# Reading a Nanobody Interface on a Helix-Turn-Helix Protein

How does a nanobody hold a surface that is partly greasy, partly charged and partly bare backbone? The target is a helix-turn-helix protein from Comamonas, a fold best known for binding DNA. The structures and the verdicts on binding below all come out of computed prediction; none was measured in a laboratory.

Target sequence: MIETPFQKHSDTSRSAAEAIADVAHTFKAKVLDAIQKAGVHGMTDEECARQLLLDPNTQRPRRVKLVEEKLVVDSGQRRKTLGGRNAIVWVSAQFKGNA

Starting nanobody: QVQLVESGGGLVQPGGSLRLSCAASGSTSNINIMGWYRQAPGEQRESVASMKKNGIAAYADSVKGRFTISRDNAKNTVALQMNSLKPEDTAVYYCHAEDKRGGYYSSYWGQGTQVTVSS

Here is the predicted structure of the unmutated complex.
Amino acid sequence: MIETPFQKHSDTSRSAAEAIADVAHTFKAKVLDAIQKAGVHGMTDEECARQLLLDPNTQRPRRVKLVEEKLVVDSGQRRKTLGGRNAIVWVSAQFKGNA
Amino acid sequence: QVQLVESGGGLVQPGGSLRLSCAASGSTSNINIMGWYRQAPGEQRESVASMKKNGIAAYADSVKGRFTISRDNAKNTVALQMNSLKPEDTAVYYCHAEDKRGGYYSSYWGQGTQVTVSS
């Protein structure tokens, strides 16, 4: 009996997709944990990426997802980036009423 | 400008208790939130507890049920009662205050007080 190469490729692609999803969940959990630890002081995307040693293009999509999930919110505060631009200070949703 | 001075740190055995205190001085009329952060070597400084002027408190999950924050708005003081202390509570504890003026926020930090929980 001969299995088709297509089925083997499908299983490999599904396994690779599962590995990518596991890594994405790990980074999202790390971003949430760092923001939670920051309390009412909060974090900008630059601060969070620097704290976690993540590329901005890795950190920012996780923070966007956390905002969509209503776990992270705009604190109403702004802080300057190293480049001098104002950035949103993000807080865990439990601290929004504290700002 | 706000200055924060902490006190009450020390060495205590597991299961013991400590009470931290912090007094704010200077331009304190716009302080909205006071609280406590802690930092162990090599770790991110983390929020432990915070309290708004209106008395609403927030706690890190790791300290809920063991730590109690209290605040005296008239004296601009905040205290942290730490019960059932564990070795993982070992850190430098920092008083934190935040004011809000016309859409601007300022954070103020104390110098820190060491808490060591060890046999």
């Amino acid at each position: 009996m001969i299995e088709t190469p297509f089925q083997k490729h499908s299983d490999t692609s599904r396994s690779a997709a599962e590995a990518i999803a596991d890594v994405a969940h790990t980074f999202k959990a790390k971003v949430l944990d760092a923001i939670q630890k920051a309390g009412v002081h909060g974090m900008t995307d630059e601060e969070c990426a620097r704290q976690l040693l993540l590329d901005p293009n890795t950190q920012r999509p996780r923070r966007v997802k956390l905002v969509e999930e209503k776990l992270v919110v705009d604190s109403g505060q702004r802080r300057k980036t190293l480049g001098g631009r104002n950035a949103i200070v993000w807080v865990s949703a439990q601290f929004k009423g504290n700002a | 400008q706000v200055q924060l001075v902490e006190s009450g740190g020390g060495l205590v055995q597991p299961g013991g208790s400590l009470r931290l205190s912090c007094a704010a001085s200077g331009s304190t009329s716009n302080i909205n939130i006071m609280g406590w952060y802690r930092q162990a070597p090599g770790e991110q400084r983390e929020s432990v507890a915070s309290m708004k002027k209106n008395g609403i408190a927030a706690y890190a999950d790791s300290v809920k049920g063991r730590f109690t924050i209290s605040r005296d708005n008239a004296k601009n003081t905040v205290a942290l009662q730490m019960n059932s202390l564990k070795p993982e509570d070992t850190a430098v504890y920092y008083c934190h205050a935040e004011d809000k003026r016309g859409g601007y926020y300022s954070s103020y930090w104390g110098q820190g007080t060491q808490v060591t929980v060890s046999s």

Residues are numbered sequentially along each chain, not by an antibody scheme.

The site joins the end of a helix (target Ala34, Lys37, Ala38) to neighboring loops. Target Val40 offers a small nonpolar patch, His41 and Gln77 are polar, Lys37 is positively charged, and Phe95, Asn98 and Ala99 lie near the chain's end. A binder has to cover the nonpolar parts while giving the polar groups and exposed backbone something to bond with.

In the starting model, much of this falls to the nanobody's framework. The side chains of Tyr37 and Gln44 hydrogen-bond to target backbone, Glu46 lies against target Lys37, Ser47 pairs backbone to backbone with that same lysine, and Trp109 covers target His41. The CDRs supply the rest. Each mutant below is compared with the parent, the best design so far.

## 1. Lys52Thr

What happens when Lys52, in the binder's CDR2, becomes threonine?

Prediction: the substitution is strongly disfavored by the calculation, and the starting design remains the parent. Lys52 hydrogen-bonds to the backbone of target Gly97 and lies against target Asn98. With threonine, the model no longer settles on a reliable binding arrangement. A likely reason is that threonine is too short, and lacks the charge, to replace lysine here.

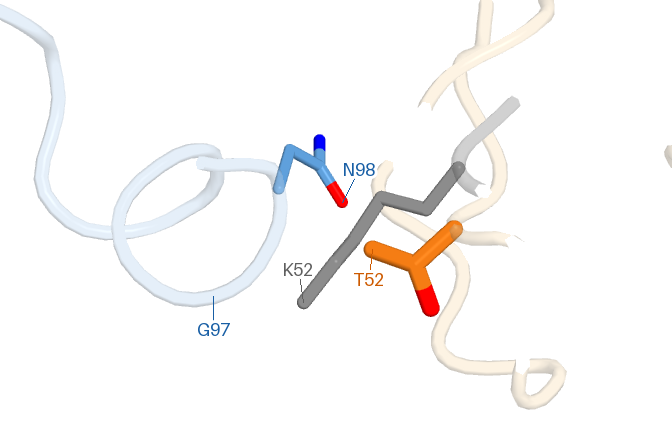
Close-up of Lys52Thr with target Gly97 and Asn98; the old side chain is gray, the new one orange and the target's residues blue. These views use one predicted model apiece and draw its polar contacts as dashes; only those that persist from model to model count as bonds in the text.

## 2. Ile56Ala

What if Ile56, also in CDR2, is trimmed to alanine?

Prediction: this mutant is a better predicted binder, and it becomes the new parent. Neither the isoleucine nor the alanine makes a steady contact with the target, so the contacts do not explain the gain.

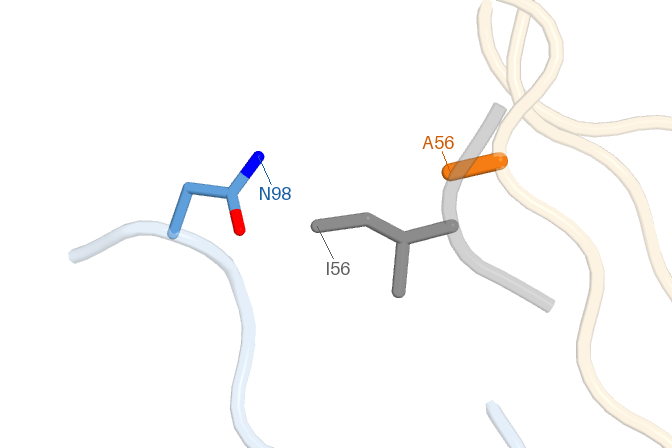
Close-up of Ile56Ala, with target Asn98 drawn.

## 3. Lys52Arg

Position 52 again: how does arginine compare with lysine?

Prediction: the modelled interaction is about as strong as before, and the parent stays. Lys52 in this parent hydrogen-bonds to target Asn98. Arg52 keeps that bond, adds one to the backbone of target Gly97 and also rests against Asn98. The extra contacts bring no predicted benefit. Both side chains are long and positively charged, which may be why either one serves.

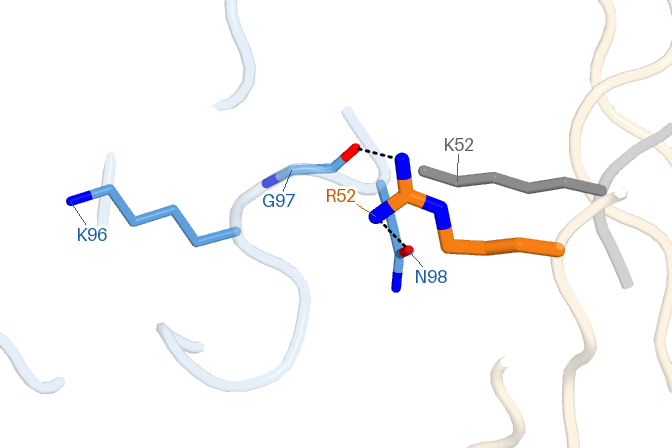
Close-up of Lys52Arg with target Lys96, Gly97 and Asn98.

## 4. Ile33Leu

Ile33 sits in CDR1. Can leucine, its isomer, take its place?

Prediction: the modelled interface deteriorates badly, so the parent is kept. Ile33 packs against target Val40, whereas the leucine version yields no dependable placement on the target. The two side chains match in size and polarity and differ only in where they branch, so shape is the probable cause.

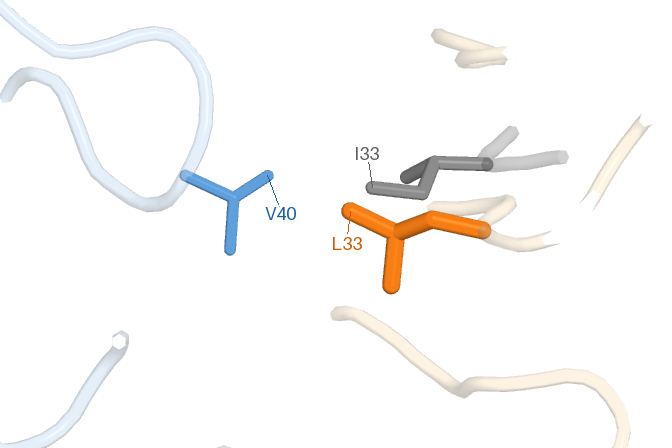
Close-up of Ile33Leu with target Val40.

## 5. Tyr105Glu

What does glutamate do in place of Tyr105, in CDR3?

Prediction: this is a far poorer predicted binder, and the parent is unchanged. Tyr105 lies over target Gln77. Glu105 goes elsewhere, forming a salt bridge with target Arg62 and contacting target Phe27, including a hydrogen bond to its backbone. The whole pose shifts with it, and the contacts of binder Gln44 with target Ala34 and of binder Glu98 with target Gln77 are lost. Exchanging a broad aromatic ring for a negative charge probably removes what suited the original site.

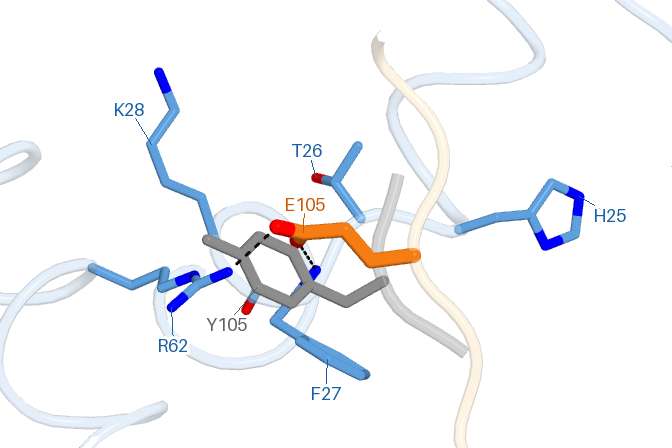
Close-up of Tyr105Glu, the old binder laid onto the new pose, with target His25, Thr26, Phe27, Lys28 and Arg62.

## 6. Glu98Asn

Suppose Glu98, in CDR3, becomes asparagine. What follows?

Prediction: the substitution is favored by the calculation, and this mutant becomes the parent. On paper it gives up contacts. Glu98 hydrogen-bonds to target Gln77, while the new asparagine only grazes target Val40 and Gln77, and binder Ala58 loses its packing on target Phe95. The contacts therefore do not account for the gain. Removing a negative charge beside nonpolar Val40 may help, but that is only an inference.

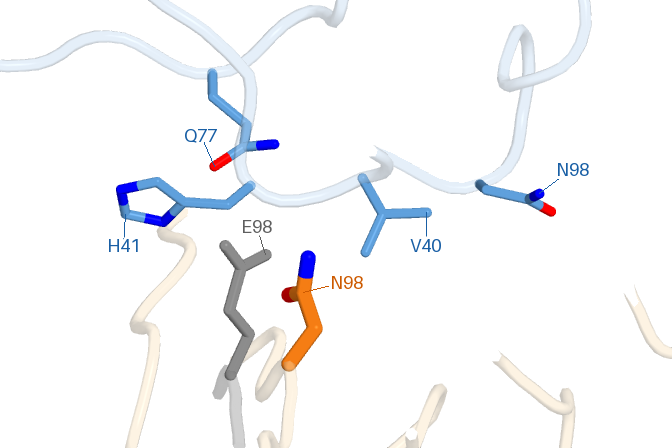
Close-up of Glu98Asn with target Val40, His41, Gln77 and Asn98.

## 7. Asn54Ser

Asn54 lies in CDR2. Does serine change anything there?

Prediction: there is no real change, and the parent stays. Neither side chain holds a steady contact with the target. Elsewhere, binder Tyr105 loses a hydrogen bond to the backbone of target Ala99, apparently at little cost. With no direct role in the model, position 54 seems free to vary between these two polar residues.

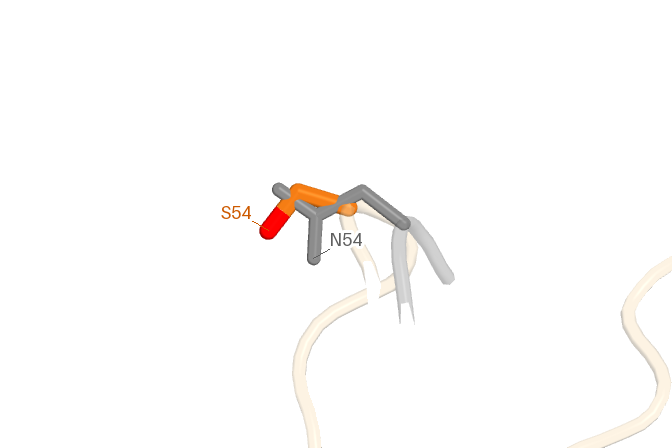
Close-up of Asn54Ser, where no target residue is close enough to be drawn.

## 8. Ser107Asn

How does asparagine fare in place of Ser107, in CDR3?

Prediction: the mutant is roughly level with the parent, which is retained. Ser107 hydrogen-bonds to target His41. Asn107 packs against that histidine instead, and binder Ala58 regains its contact with target Phe95. Both residues are polar, which plausibly lets either one sit beside His41.

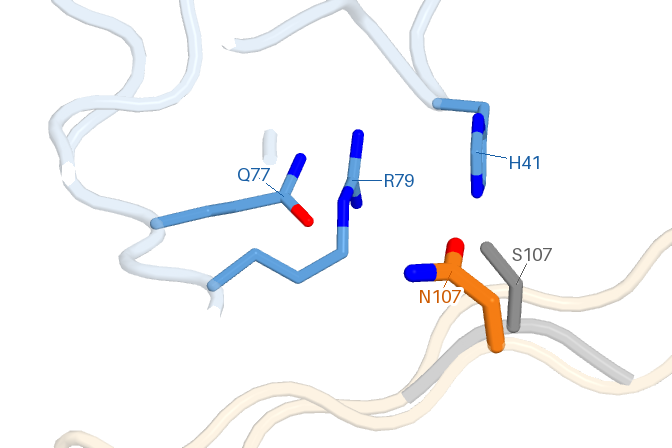
Close-up of Ser107Asn with target His41, Gln77 and Arg79.

## 9. Asn98Tyr

The binder's position 98 now holds asparagine. What would tyrosine do?

Prediction: predicted binding is about the same, so the parent carries on. The contacts look richer: Tyr98 packs on target Val40, Gln77 and Ala99 and hydrogen-bonds to Gln77, where binder Asn98 makes only light contact. In exchange, binder Tyr105 loses its hydrogen bond to the backbone of target Ala99. That loss may offset part of the gain, though the contacts alone cannot settle it.

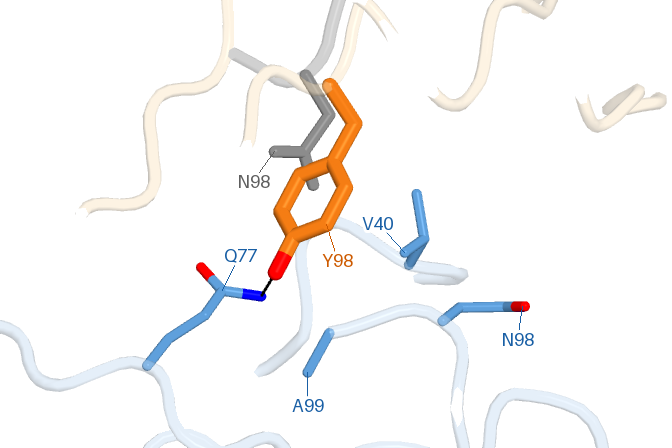
Close-up of Asn98Tyr with target Val40, Gln77, Asn98 and Ala99.

## 10. Asn98Leu

And leucine at that same CDR3 position?

Prediction: this substitution is predicted to strengthen binding, and the mutant becomes the parent. Its contacts hardly differ from those of asparagine, with the same light touch on target Val40 and Gln77, so they do not explain the improvement. Nonpolar leucine is a reasonable partner for nonpolar Val40, but this is a tentative reading.

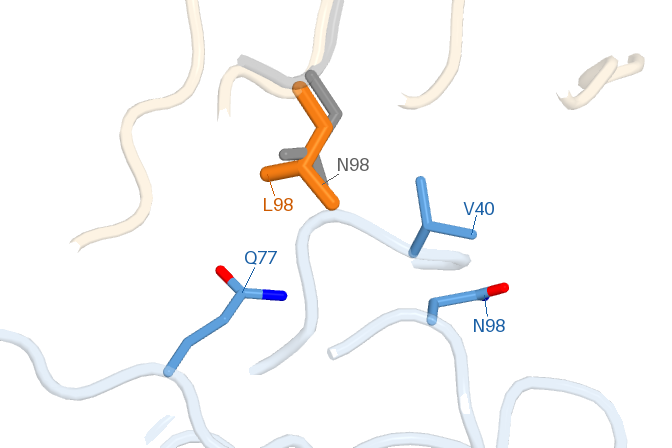
Close-up of Asn98Leu with target Val40, Gln77 and Asn98.

## 11. Ser50His

What if Ser50, in CDR2, is enlarged to histidine?

Prediction: the calculation sees little difference, and the parent remains. Ser50 lightly touches target Val40 and Phe95, while His50 packs fully on both. The added contact earns nothing measurable in the ranking, but the larger ring does appear to be accommodated.

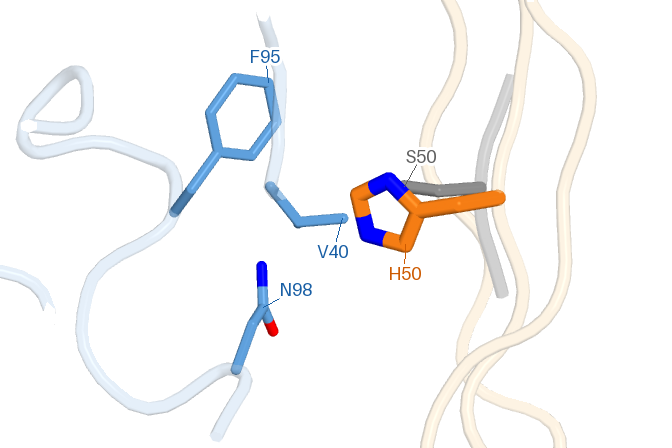
Close-up of Ser50His with target Val40, Phe95 and Asn98.

## 12. Lys100Trp

Lys100 belongs to CDR3. How does tryptophan perform there?

Prediction: it makes a poorer predicted binder, and the parent is kept. Lys100 has only a slight contact with target Ala99, and Trp100 has no steady contact at all. Losing so small a contact seems a thin explanation. The swap also removes a positive charge, which may matter even though the model shows no partner for it.

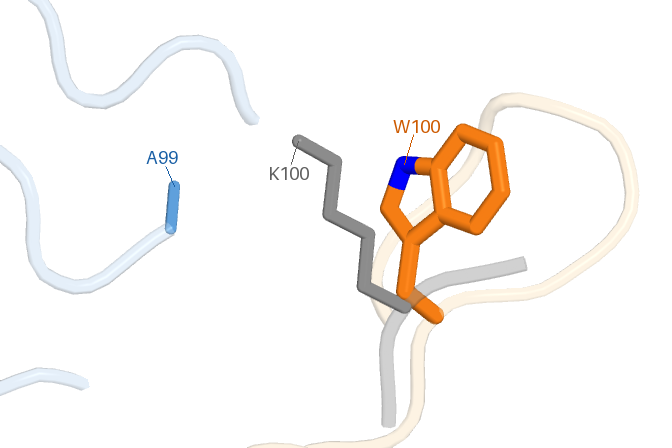
Close-up of Lys100Trp with target Ala99.

## 13. His96Lys

What is the effect of lysine in place of His96, in CDR3?

Prediction: binding is predicted to weaken severely, and the parent stands. His96 touches target Val40 and His41 only lightly, yet with lysine the model finds no trustworthy pose. A flexible, charged side chain is probably a poor match for nonpolar Val40.

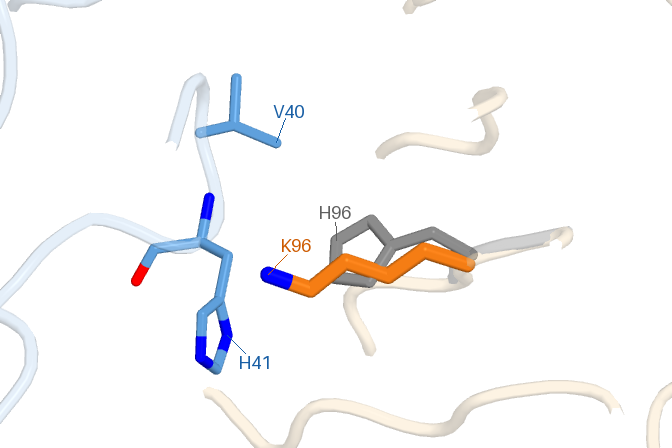
Close-up of His96Lys, the variant laid onto the earlier design's pose, with target Val40 and His41.

## 14. Ser107Ile

Back to position 107: what does isoleucine do there?

Prediction: the substitution is heavily disfavored, and the parent is unchanged. Ser107 hydrogen-bonds to target His41, and the isoleucine version has no convincing bound arrangement. Isoleucine is bulkier and its side chain cannot hydrogen-bond. Since polar asparagine holds level here, the loss of polarity is a likely culprit.

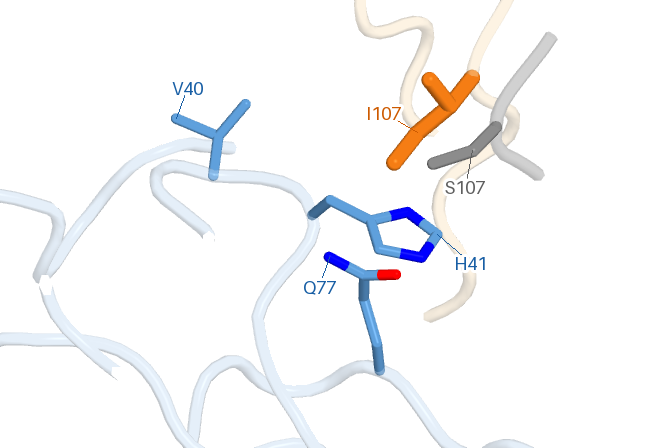
Close-up of Ser107Ile with target Val40, His41 and Gln77.

## 15. Asn32Ala

Asn32 is in CDR1. What if it is cut back to alanine?

Prediction: the modelled interface neither improves nor deteriorates noticeably, and the parent is retained. The side chain of Asn32 hydrogen-bonds to the backbone of target Asn98. Ala32 cannot do this, but it packs on target Ala99. That small nonpolar contact may make up for the lost bond.

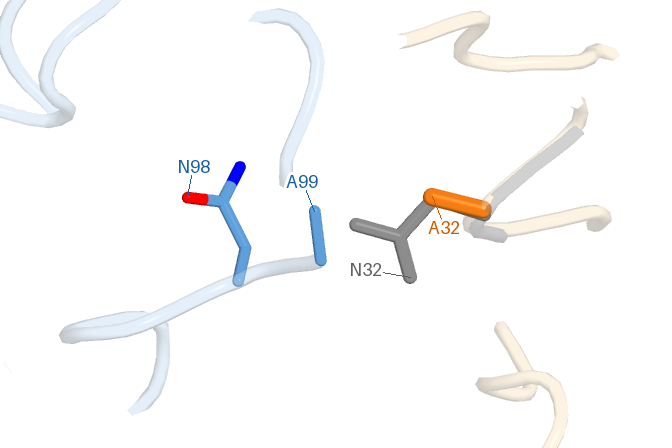
Close-up of Asn32Ala with target Asn98 and Ala99.

## 16. Lys100Thr

Does threonine suit position 100?

Prediction: the modelled interaction gets weaker, and the parent stays. Thr100 actually packs on target Ala99 more firmly than lysine does, so lost contact is not the explanation. Like tryptophan at this position, threonine lacks lysine's positive charge, which is a possible common cause.

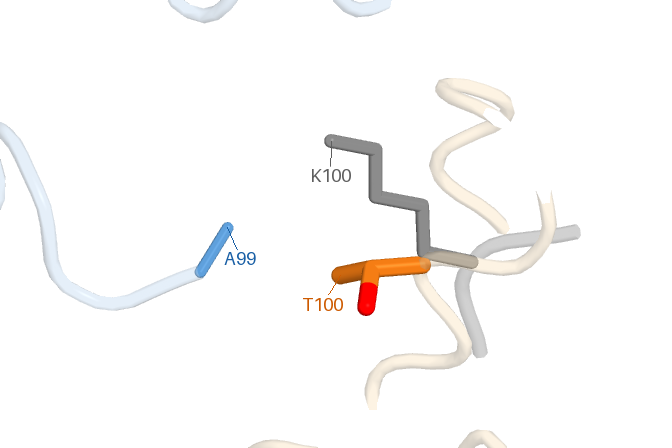
Close-up of Lys100Thr with target Ala99.

## 17. Leu98Trp

Position 98 now carries leucine. Would tryptophan do better or worse?

Prediction: this mutant is a poorer predicted binder, so leucine stays in the parent. Trp98 packs on target Val40, Gln77 and Asn98, well beyond leucine's light touch. More contact does not mean a better prediction here. Tryptophan's bulk may carry a cost that the contacts do not show.

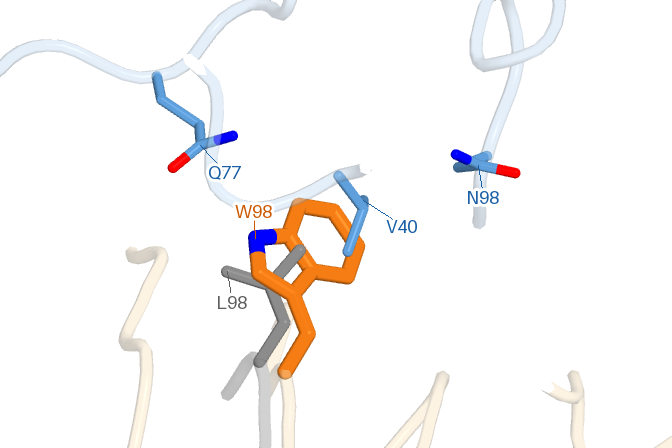
Close-up of Leu98Trp with target Val40, Gln77 and Asn98.

## 18. Ser50Gly

What if Ser50 loses its side chain altogether and becomes glycine?

Prediction: the modelled interface deteriorates sharply, and the parent is kept. Ser50 only brushes target Val40 and Phe95, but the glycine version gives no reliable pose. Glycine leaves nothing to fill the space and makes the backbone more flexible, and either effect could be responsible.

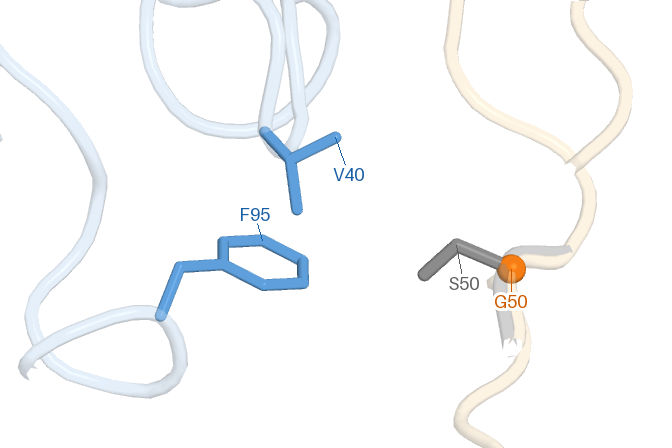
Close-up of Ser50Gly, the variant laid onto the earlier design's pose, with target Val40 and Phe95.

## What does this target want from a binder?

The best design overall carries Ile56Ala and Glu98Leu, the latter reached by way of asparagine. It is predicted to bind far better than the starting nanobody, through a confidently modelled interface.

Final nanobody: QVQLVESGGGLVQPGGSLRLSCAASGSTSNINIMGWYRQAPGEQRESVASMKKNGAAAYADSVKGRFTISRDNAKNTVALQMNSLKPEDTAVYYCHALDKRGGYYSSYWGQGTQVTVSS

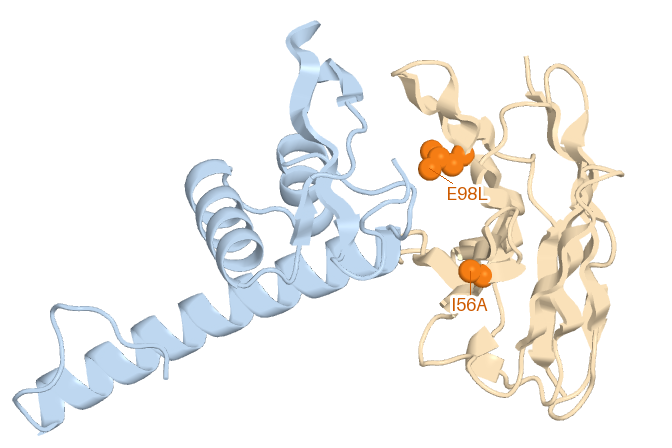
The whole final complex, with the target pale blue, the binder pale orange and the side chains that differ from the start as orange spheres.

Which positions carry the interface? In the model, the framework residues Tyr37, Gln44, Glu46, Ser47 and Trp109 hold the helix end and target His41. None was varied, so their importance is read from contacts alone.

What should the CDRs offer? The predictions favor isoleucine at 33 against target Val40, and a long, positively charged side chain at 52 near target Gly97 and Asn98. They favor tyrosine over glutamate at 105, beside target Gln77 and Ala99, and a polar residue at 107, beside target His41. Position 50 accepts serine or histidine but needs some side chain. At 98, leucine ranks best of those tried, for reasons the contacts leave open. Lysine at 100 and histidine at 96 are best left alone, given the replacements tested.

Where is there freedom? Position 32 tolerates alanine and position 54 tolerates serine. Alanine is preferred to isoleucine at 56, without a visible reason.

What should be avoided? The predictions speak against a negative charge at 105, a nonpolar side chain at 107, lysine at 96, and glycine at 50. They also warn against chasing contact for its own sake: tryptophan at 98 and threonine at 100 both touch more of the target, yet both are predicted to bind less well.